Designing a nanobody against a Providencia immunity protein

The problem at this site was to cover hydrophobic side chains while satisfying the polar and charged groups around them, which are costly to take out of water without a partner. The target was a contact-dependent growth inhibition system immunity protein from Providencia, and the binder was a nanobody (VHH). All structures, gains, losses and ties described here were computed, not measured.

Target sequence: MITFRKLLTNSISTTEKHISPLDDWFYRIIDIPISNLSIEDICRAIRQKLFLETILPNARNILKDDPLAGEFYDGELIAAIASLSSDNIEQNIEIINEIKAILTSLDISEQSKDLQQDILKIMSY

Starting nanobody: EVQLVESGGGLVQPGRSLTLSCAASGFDSILPIRGWYRQAPGKQRELVAAIRLVKTNYADSVKGRFTISRDNAKNSIYLQMNSLRPEDTALYYCAIELSGGTLTTSPSAVDYWGQGTQVTVSS

Folding the sequences together gives this model.
Amino acid sequence: MITFRKLLTNSISTTEKHISPLDDWFYRIIDIPISNLSIEDICRAIRQKLFLETILPNARNILKDDPLAGEFYDGELIAAIASLSSDNIEQNIEIINEIKAILTSLDISEQSKDLQQDILKIMSY
Amino acid sequence: EVQLVESGGGLVQPGRSLTLSCAASGFDSILPIRGWYRQAPGKQRELVAAIRLVKTNYADSVKGRFTISRDNAKNSIYLQMNSLRPEDTALYYCAIELSGGTLTTSPSAVDYWGQGTQVTVSS
């Protein structure tokens, strides 16, 4: 099973010193199989652009099952994907195109204004 | 207290190699960007190389000659500088940027700086 720890090339040191809240989150999930991460953890990994080559296929699978997937609100995963930069998109274009195809099944007019903007942004990728 | 201590600078002839080291203490995190910047006299401080997890970025002027690396067990980063040129002469600084998401970074985004180590490339 693939984890963030296995994707790293070096051992992880214990931290009892000044660190960011983002590091606290990462250490909590570093040994969780990526296929078992919560939707919120996947969303955060996407926003932080962590190992997108591995994370985006997992996000695609979640969206295939539920295009409105989210932990806190409908469309949270779509919103995370909408945060990607042009470099991220270019490096992952094949999986991005699969995600765009899944989203074509949504009726945008039935969605919130924020979700409409996120979907339109992704469709412009 | 976070401290960054650079070492390995010196006077070298053009075409030779040098390895810089930066040891961190009071800080042990894998997600922030770590990097090397340099500042020549009368010039602005500029990014030389950055590393985050397994990804790296280099200034165009050093690509193919310099290599950044990381040893998490020693809480250290390194800069291997090959084929040194007089224009590489500068004070080299170790840096940490806590809230980085990309390796395109600038001095204003840096949260912690080292004291710097001087590299002089001269005949």

Numbering is sequential along each chain and follows no antibody scheme. At the start, Ile30 in the binder's CDR1 lay against target Ile12 and Phe26, and Leu31 against target Leu22, Asp23 and Phe26. Binder Ser29 hydrogen-bonded to target Asp23, and binder Asp28 rested on target Thr15. In CDR2, Arg52 bonded to the backbone of target Gln48, Leu53 covered target Leu8 and Phe51, and Lys55 formed a salt bridge with target Glu53. Each candidate was made from, and compared with, the best design so far, which I'll call the template.

The first candidate, G26N, seemed binding-neutral in the prediction. Gly26 in CDR1 had grazed target Lys17, and the asparagine found no lasting partner for its amide. Binder Val54 picked up contact with target Phe51, to no evident benefit, so the template stayed.

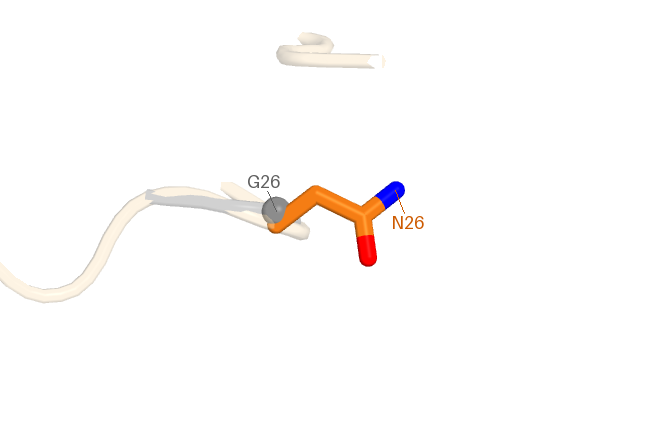
G26N, with the old residue in gray overlaid on the new pose, the new one in orange, and no target residue (blue in other views) near enough to draw. In every panel, a dashed line is a polar contact in that particular model; a bond that most other predictions lack is treated as absent in the text.

Given P32A, R34M, T102D and T104R, the model expected improved binding. In CDR3, Thr104 had made no stable contact, whereas Arg104 hydrogen-bonded to target Ser86 and lay against target Asp87 in a salt bridge. Binder position 102 traded a light touch on target Lys49 for one on Ser85, and neither Ala32 nor Met34 in CDR1 engaged the target. The new charge pair was a plausible cause, though it was not isolated. All four substitutions were carried forward.

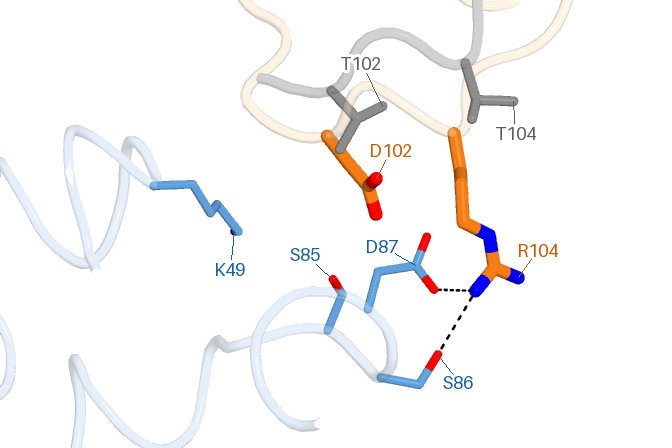
T102D and T104R with target Lys49, Ser85, Ser86 and Asp87.

With G101S and R104D, predicted affinity stayed about where it was. The arginine's bonds disappeared, as did binder Leu53's contact with target Leu8. In exchange, binder Ser101 settled against target Gln48, Asp102 paired with target Lys49, and Lys55 bonded to target Gln91. Gains may have offset losses, and the template was kept.

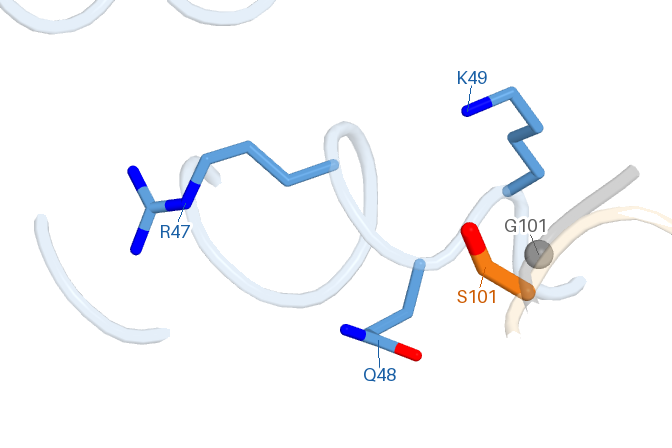
G101S with target Arg47, Gln48 and Lys49.

For modelled binding, D28V with G101T was highly beneficial. Gly101 in CDR3 had only brushed target Gln48 and Lys49, while threonine packed against both. Binder Asp28, which by then sat against target Glu16, became a valine skimming target Ile19, and binder Phe27 gained contact with target Lys17. Filling a gap and removing an acid from beside another acid could each have helped. This became the template.

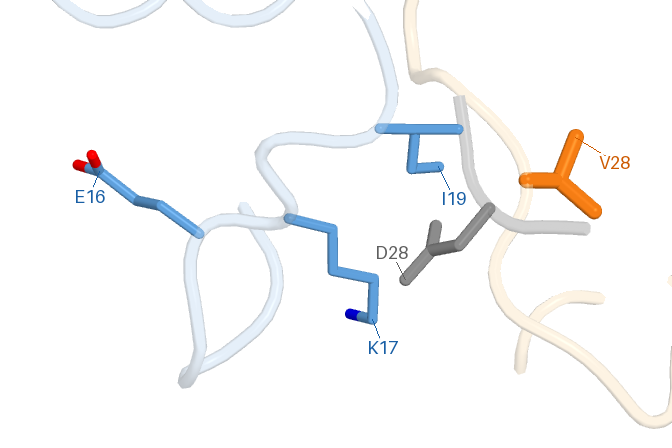
D28V with target Glu16, Lys17 and Ile19.

Carrying V28R, S99N, T101S and R104S, the nanobody was predicted to bind more weakly than the template. Binder Ser101 held target Gln48 but not Lys49, and Ser104 lost the arginine's links to target Ser86 and Asp87. Binder Arg28 made only glancing contacts, and position 99 stayed unengaged. New CDR1 backbone bonds to target Asp23 apparently could not compensate, and the candidate was dropped.

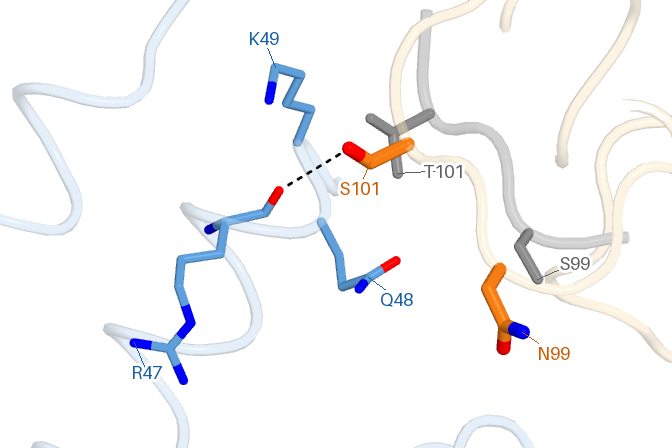
T101S and S99N with target Arg47, Gln48 and Lys49.

S106G looked neutral for computed binding and was not kept. Neither serine nor glycine at this CDR3 position held on to the target, so there was probably little to lose with the hydroxyl.

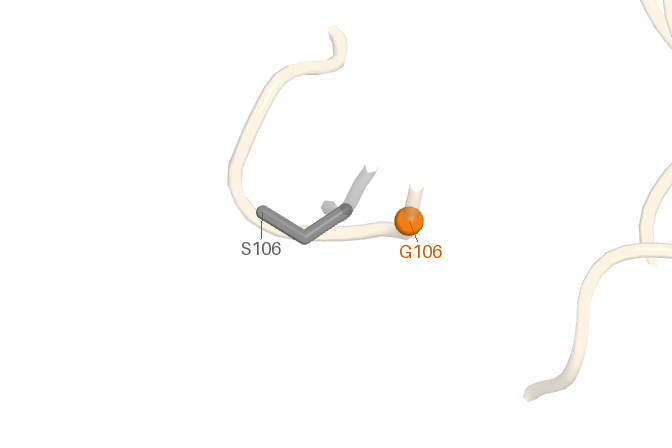
S106G, with no target residue close enough to draw.

Given L31I, the model expected diminished binding. The template's leucine reached target Leu22, Phe26 and Leu50, but isoleucine reached only the first two, and binder Arg104 lost its bond to target Ser86. The isomers are similarly greasy, which pointed to shape: isoleucine branches nearer the backbone and probably fitted this patch less well. Leucine stayed.

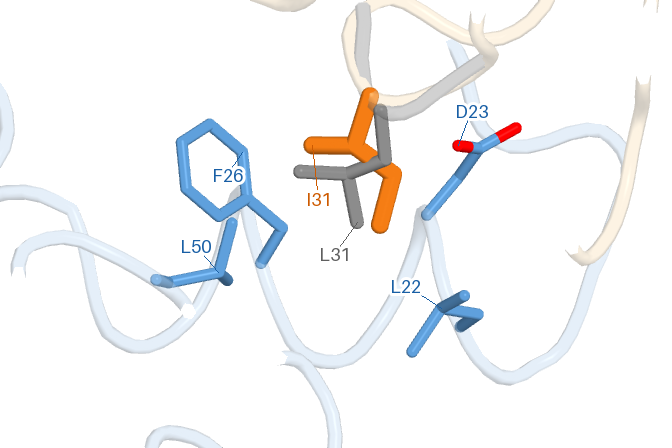
L31I with target Leu22, Asp23, Phe26 and Leu50.

With F27G, predicted affinity rose. The CDR1 ring had rested on target Lys17 and Ile19, while glycine merely grazed Ile19. The binder also lost its salt bridge to target Glu53 and its bond to target Ser86, but its Ile30 backbone gained a hydrogen bond to target Asp23. Glycine may have let the loop settle more comfortably, although the contacts alone hardly explained the gain. This became the template.

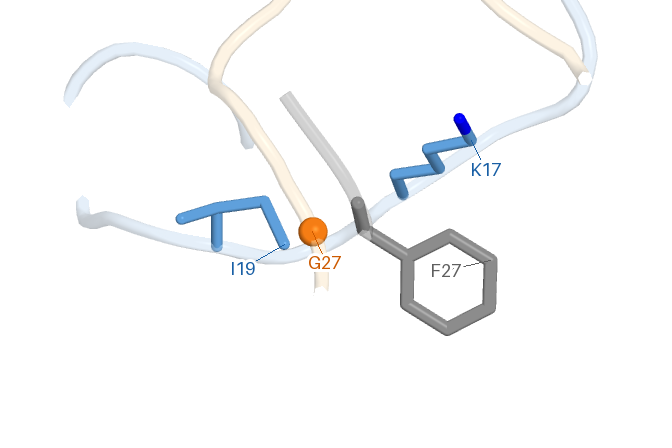
F27G with target Lys17 and Ile19.

For computed binding, T101G with R104F was harmful. Glycine reduced the packing against target Gln48 and Lys49 to a light touch, and phenylalanine gave up the salt bridge to target Asp87 without finding another partner. Binder Ile30's backbone bond also went. Any of these losses could have contributed, and neither substitution was retained.

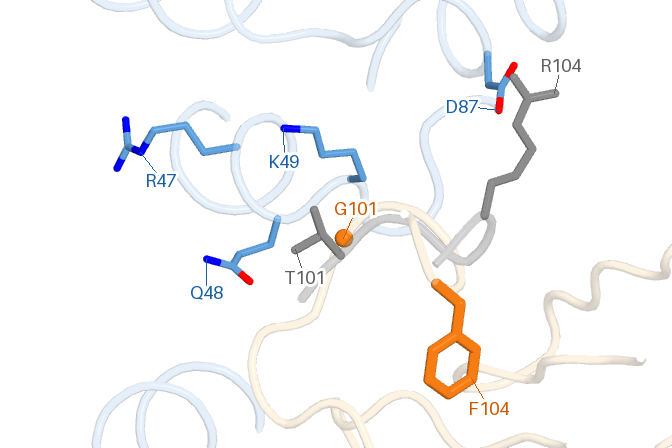
T101G and R104F with target Arg47, Gln48, Lys49 and Asp87.

Carrying T101S and R104D, the candidate was modelled as a weaker binder. Serine, lacking threonine's methyl group, again missed target Lys49, though binder Asp102 now touched it. Binder Asp104 put a negative charge near target Asp87, and the Ile30 backbone bond was lost. The same serine and aspartate had tied earlier, but against a template with Gly101, probably an easier comparison. The template held.

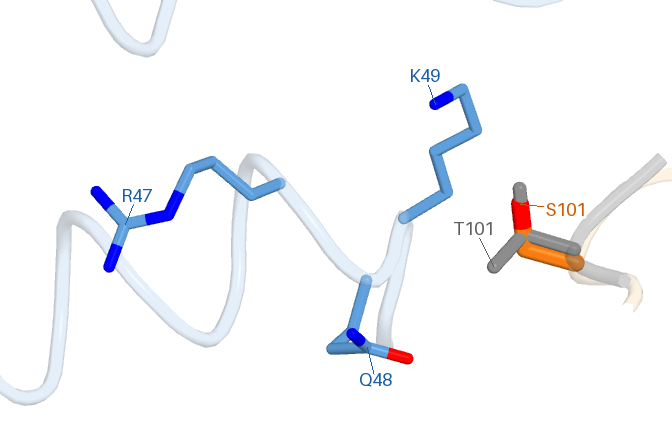
T101S with target Arg47, Gln48 and Lys49.

V28R, now alone, seemed to hurt predicted binding. Where valine had skimmed target Ile19, arginine lay against target Glu16 and made backbone-to-backbone bonds with Lys17 and Ile19. Further contacts appeared elsewhere, so the interface offered no clear explanation for the drop. Valine stayed.

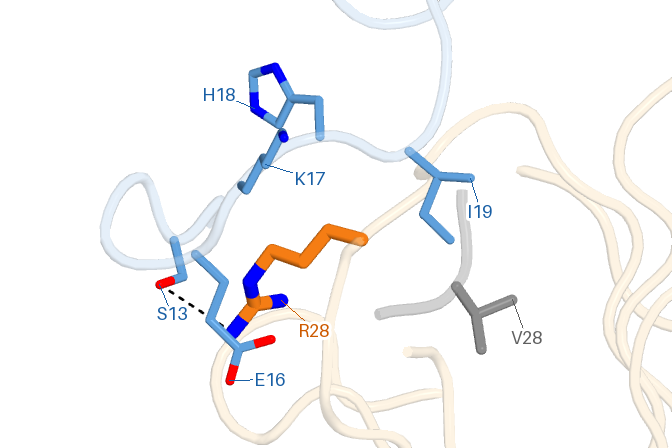
V28R with target Ser13, Glu16, Lys17, His18 and Ile19.

Given I30W, R52N, K55Y and T101Y, the model expected greatly diminished binding. It could no longer place the nanobody reliably, so there were no new contacts to read. Large rings may have crowded the spots where binder Ile30 and Thr101 had fitted, and asparagine may have been too short to replace Arg52's bonds to target Gln48. Binder Lys55 had only grazed target Gln91. The set was discarded with no single culprit identified.

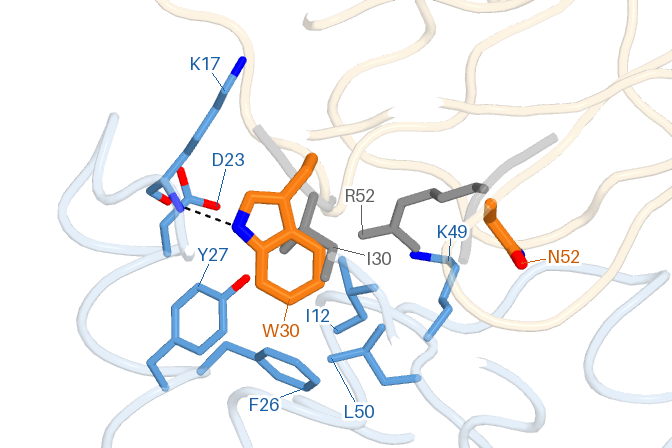
I30W and R52N with target residues including Ile12, Asp23, Phe26 and Lys49.

With V28W and L53F, computed affinity fell. Binder Phe53 kept leucine's contacts with target Leu8 and Phe51 and added Leu50, while Trp28 made a backbone bond to target Lys17. Binder Val54 came off target Leu8, perhaps displaced by the neighbouring ring, but the contacts mostly grew and left the result unexplained. The template was unchanged.

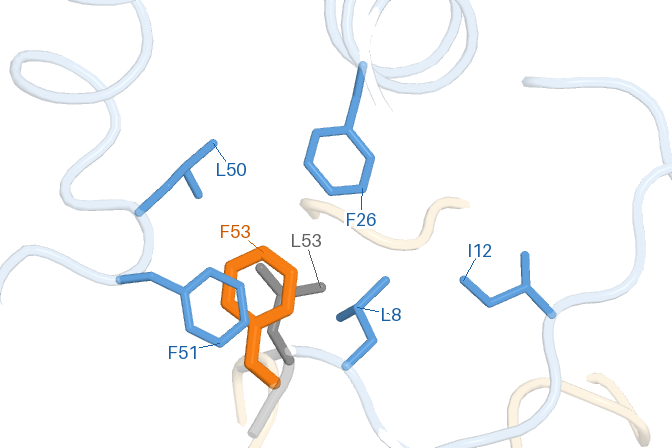
L53F with target Leu8, Ile12, Phe26, Leu50 and Phe51.

For predicted binding, R52G with L53D was very harmful, and no trustworthy complex emerged. Glycine removed the CDR2 side chain that had bonded to target Gln48. In the old arrangement, aspartate would have faced target Leu8 and Phe51, an expensive place to bury a charge. Either could have caused the collapse, and both were rejected.

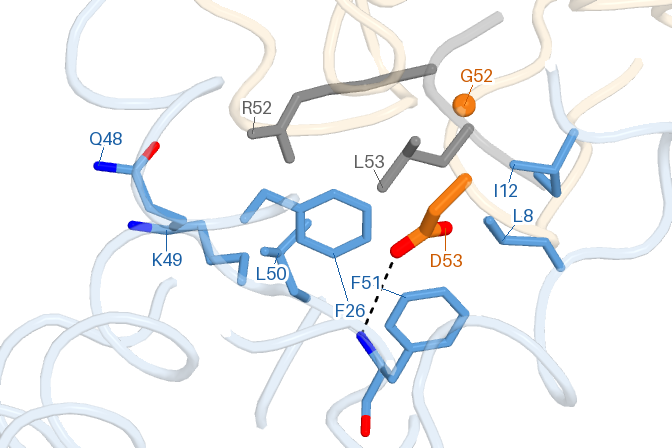
L53D and R52G with target residues including Leu8, Gln48 and Phe51.

Carrying D111N, the nanobody was predicted to bind much like the template, which stayed. Neither acid nor amide at this CDR3 position had a stable target partner, so the charge apparently mattered little.

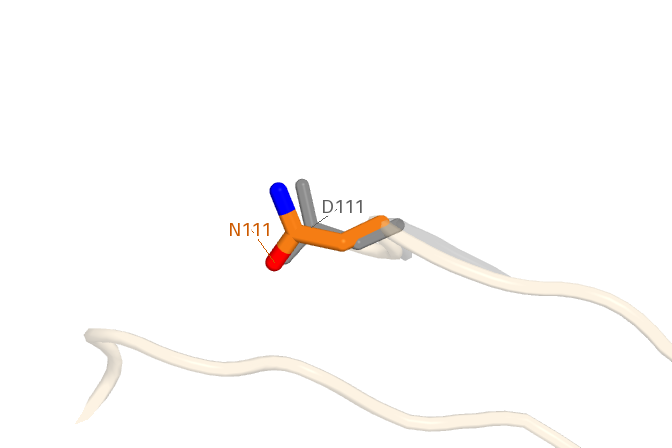
D111N, with no target residue close enough to draw.

S106G, retried on the newer template, again seemed neutral in the model. The position remained out of steady contact before and after, and serine was kept.

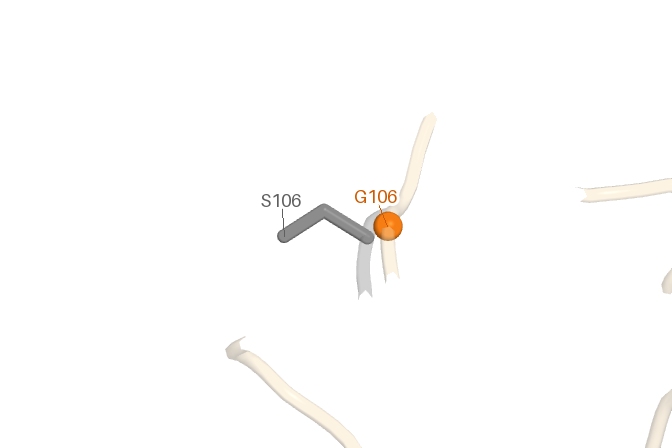
S106G, with no target residue within drawing distance.

The best design overall was therefore the F27G candidate, which carried F27G, D28V, P32A, R34M, G101T, T102D and T104R. It was predicted to bind far better than the starting nanobody, with a confidently modelled interface.

Final nanobody: EVQLVESGGGLVQPGRSLTLSCAASGGVSILAIMGWYRQAPGKQRELVAAIRLVKTNYADSVKGRFTISRDNAKNSIYLQMNSLRPEDTALYYCAIELSGTDLRTSPSAVDYWGQGTQVTVSS

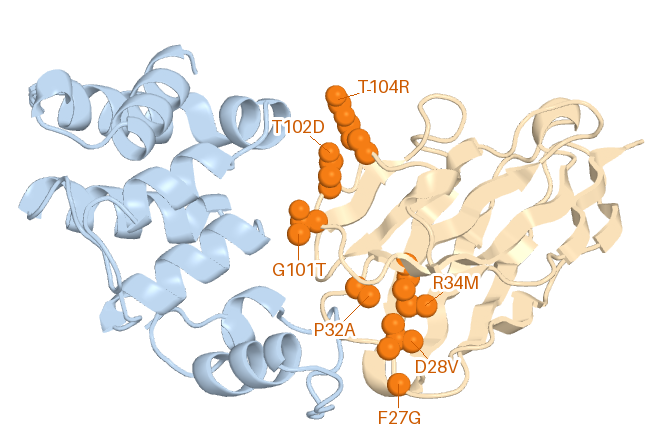
The final complex, with the target pale blue, the binder pale orange and side chains differing from the start as orange spheres.

Overall, the predictions favored medium-sized aliphatic side chains on the target's hydrophobic patch: binder Ile30 on target Ile12 and Phe26, Leu31 on target Leu22, Phe26 and Leu50, and Leu53 on target Leu8 and Phe51, with binder Val54 also on Leu8. Only Leu31 among these was tested alone, and even its isomer fared worse.

Around that patch, the favored design met target Asp23 with binder Ser29 and the Ile30 backbone, target Gln48 with binder Arg52, and target Ser13 and Lys17 with framework Asn72 and Asn75. In CDR3 it used a small branched Thr101 against target Gln48 and Lys49 and a positive Arg104 at target Asp87, though neither was isolated and the arginine was once replaced without net cost. In CDR1, glycine was preferred to phenylalanine at 27, and valine to arginine at 28. The substitutions at binder positions 26, 106 and 111 made little difference.

On the evidence of combined substitutions, the predictions argued against bulky aromatics at binder positions 28, 30, 53 and 101, a charge at 53, and shortening Arg52. Extra contacts alone were no guarantee of better predicted binding.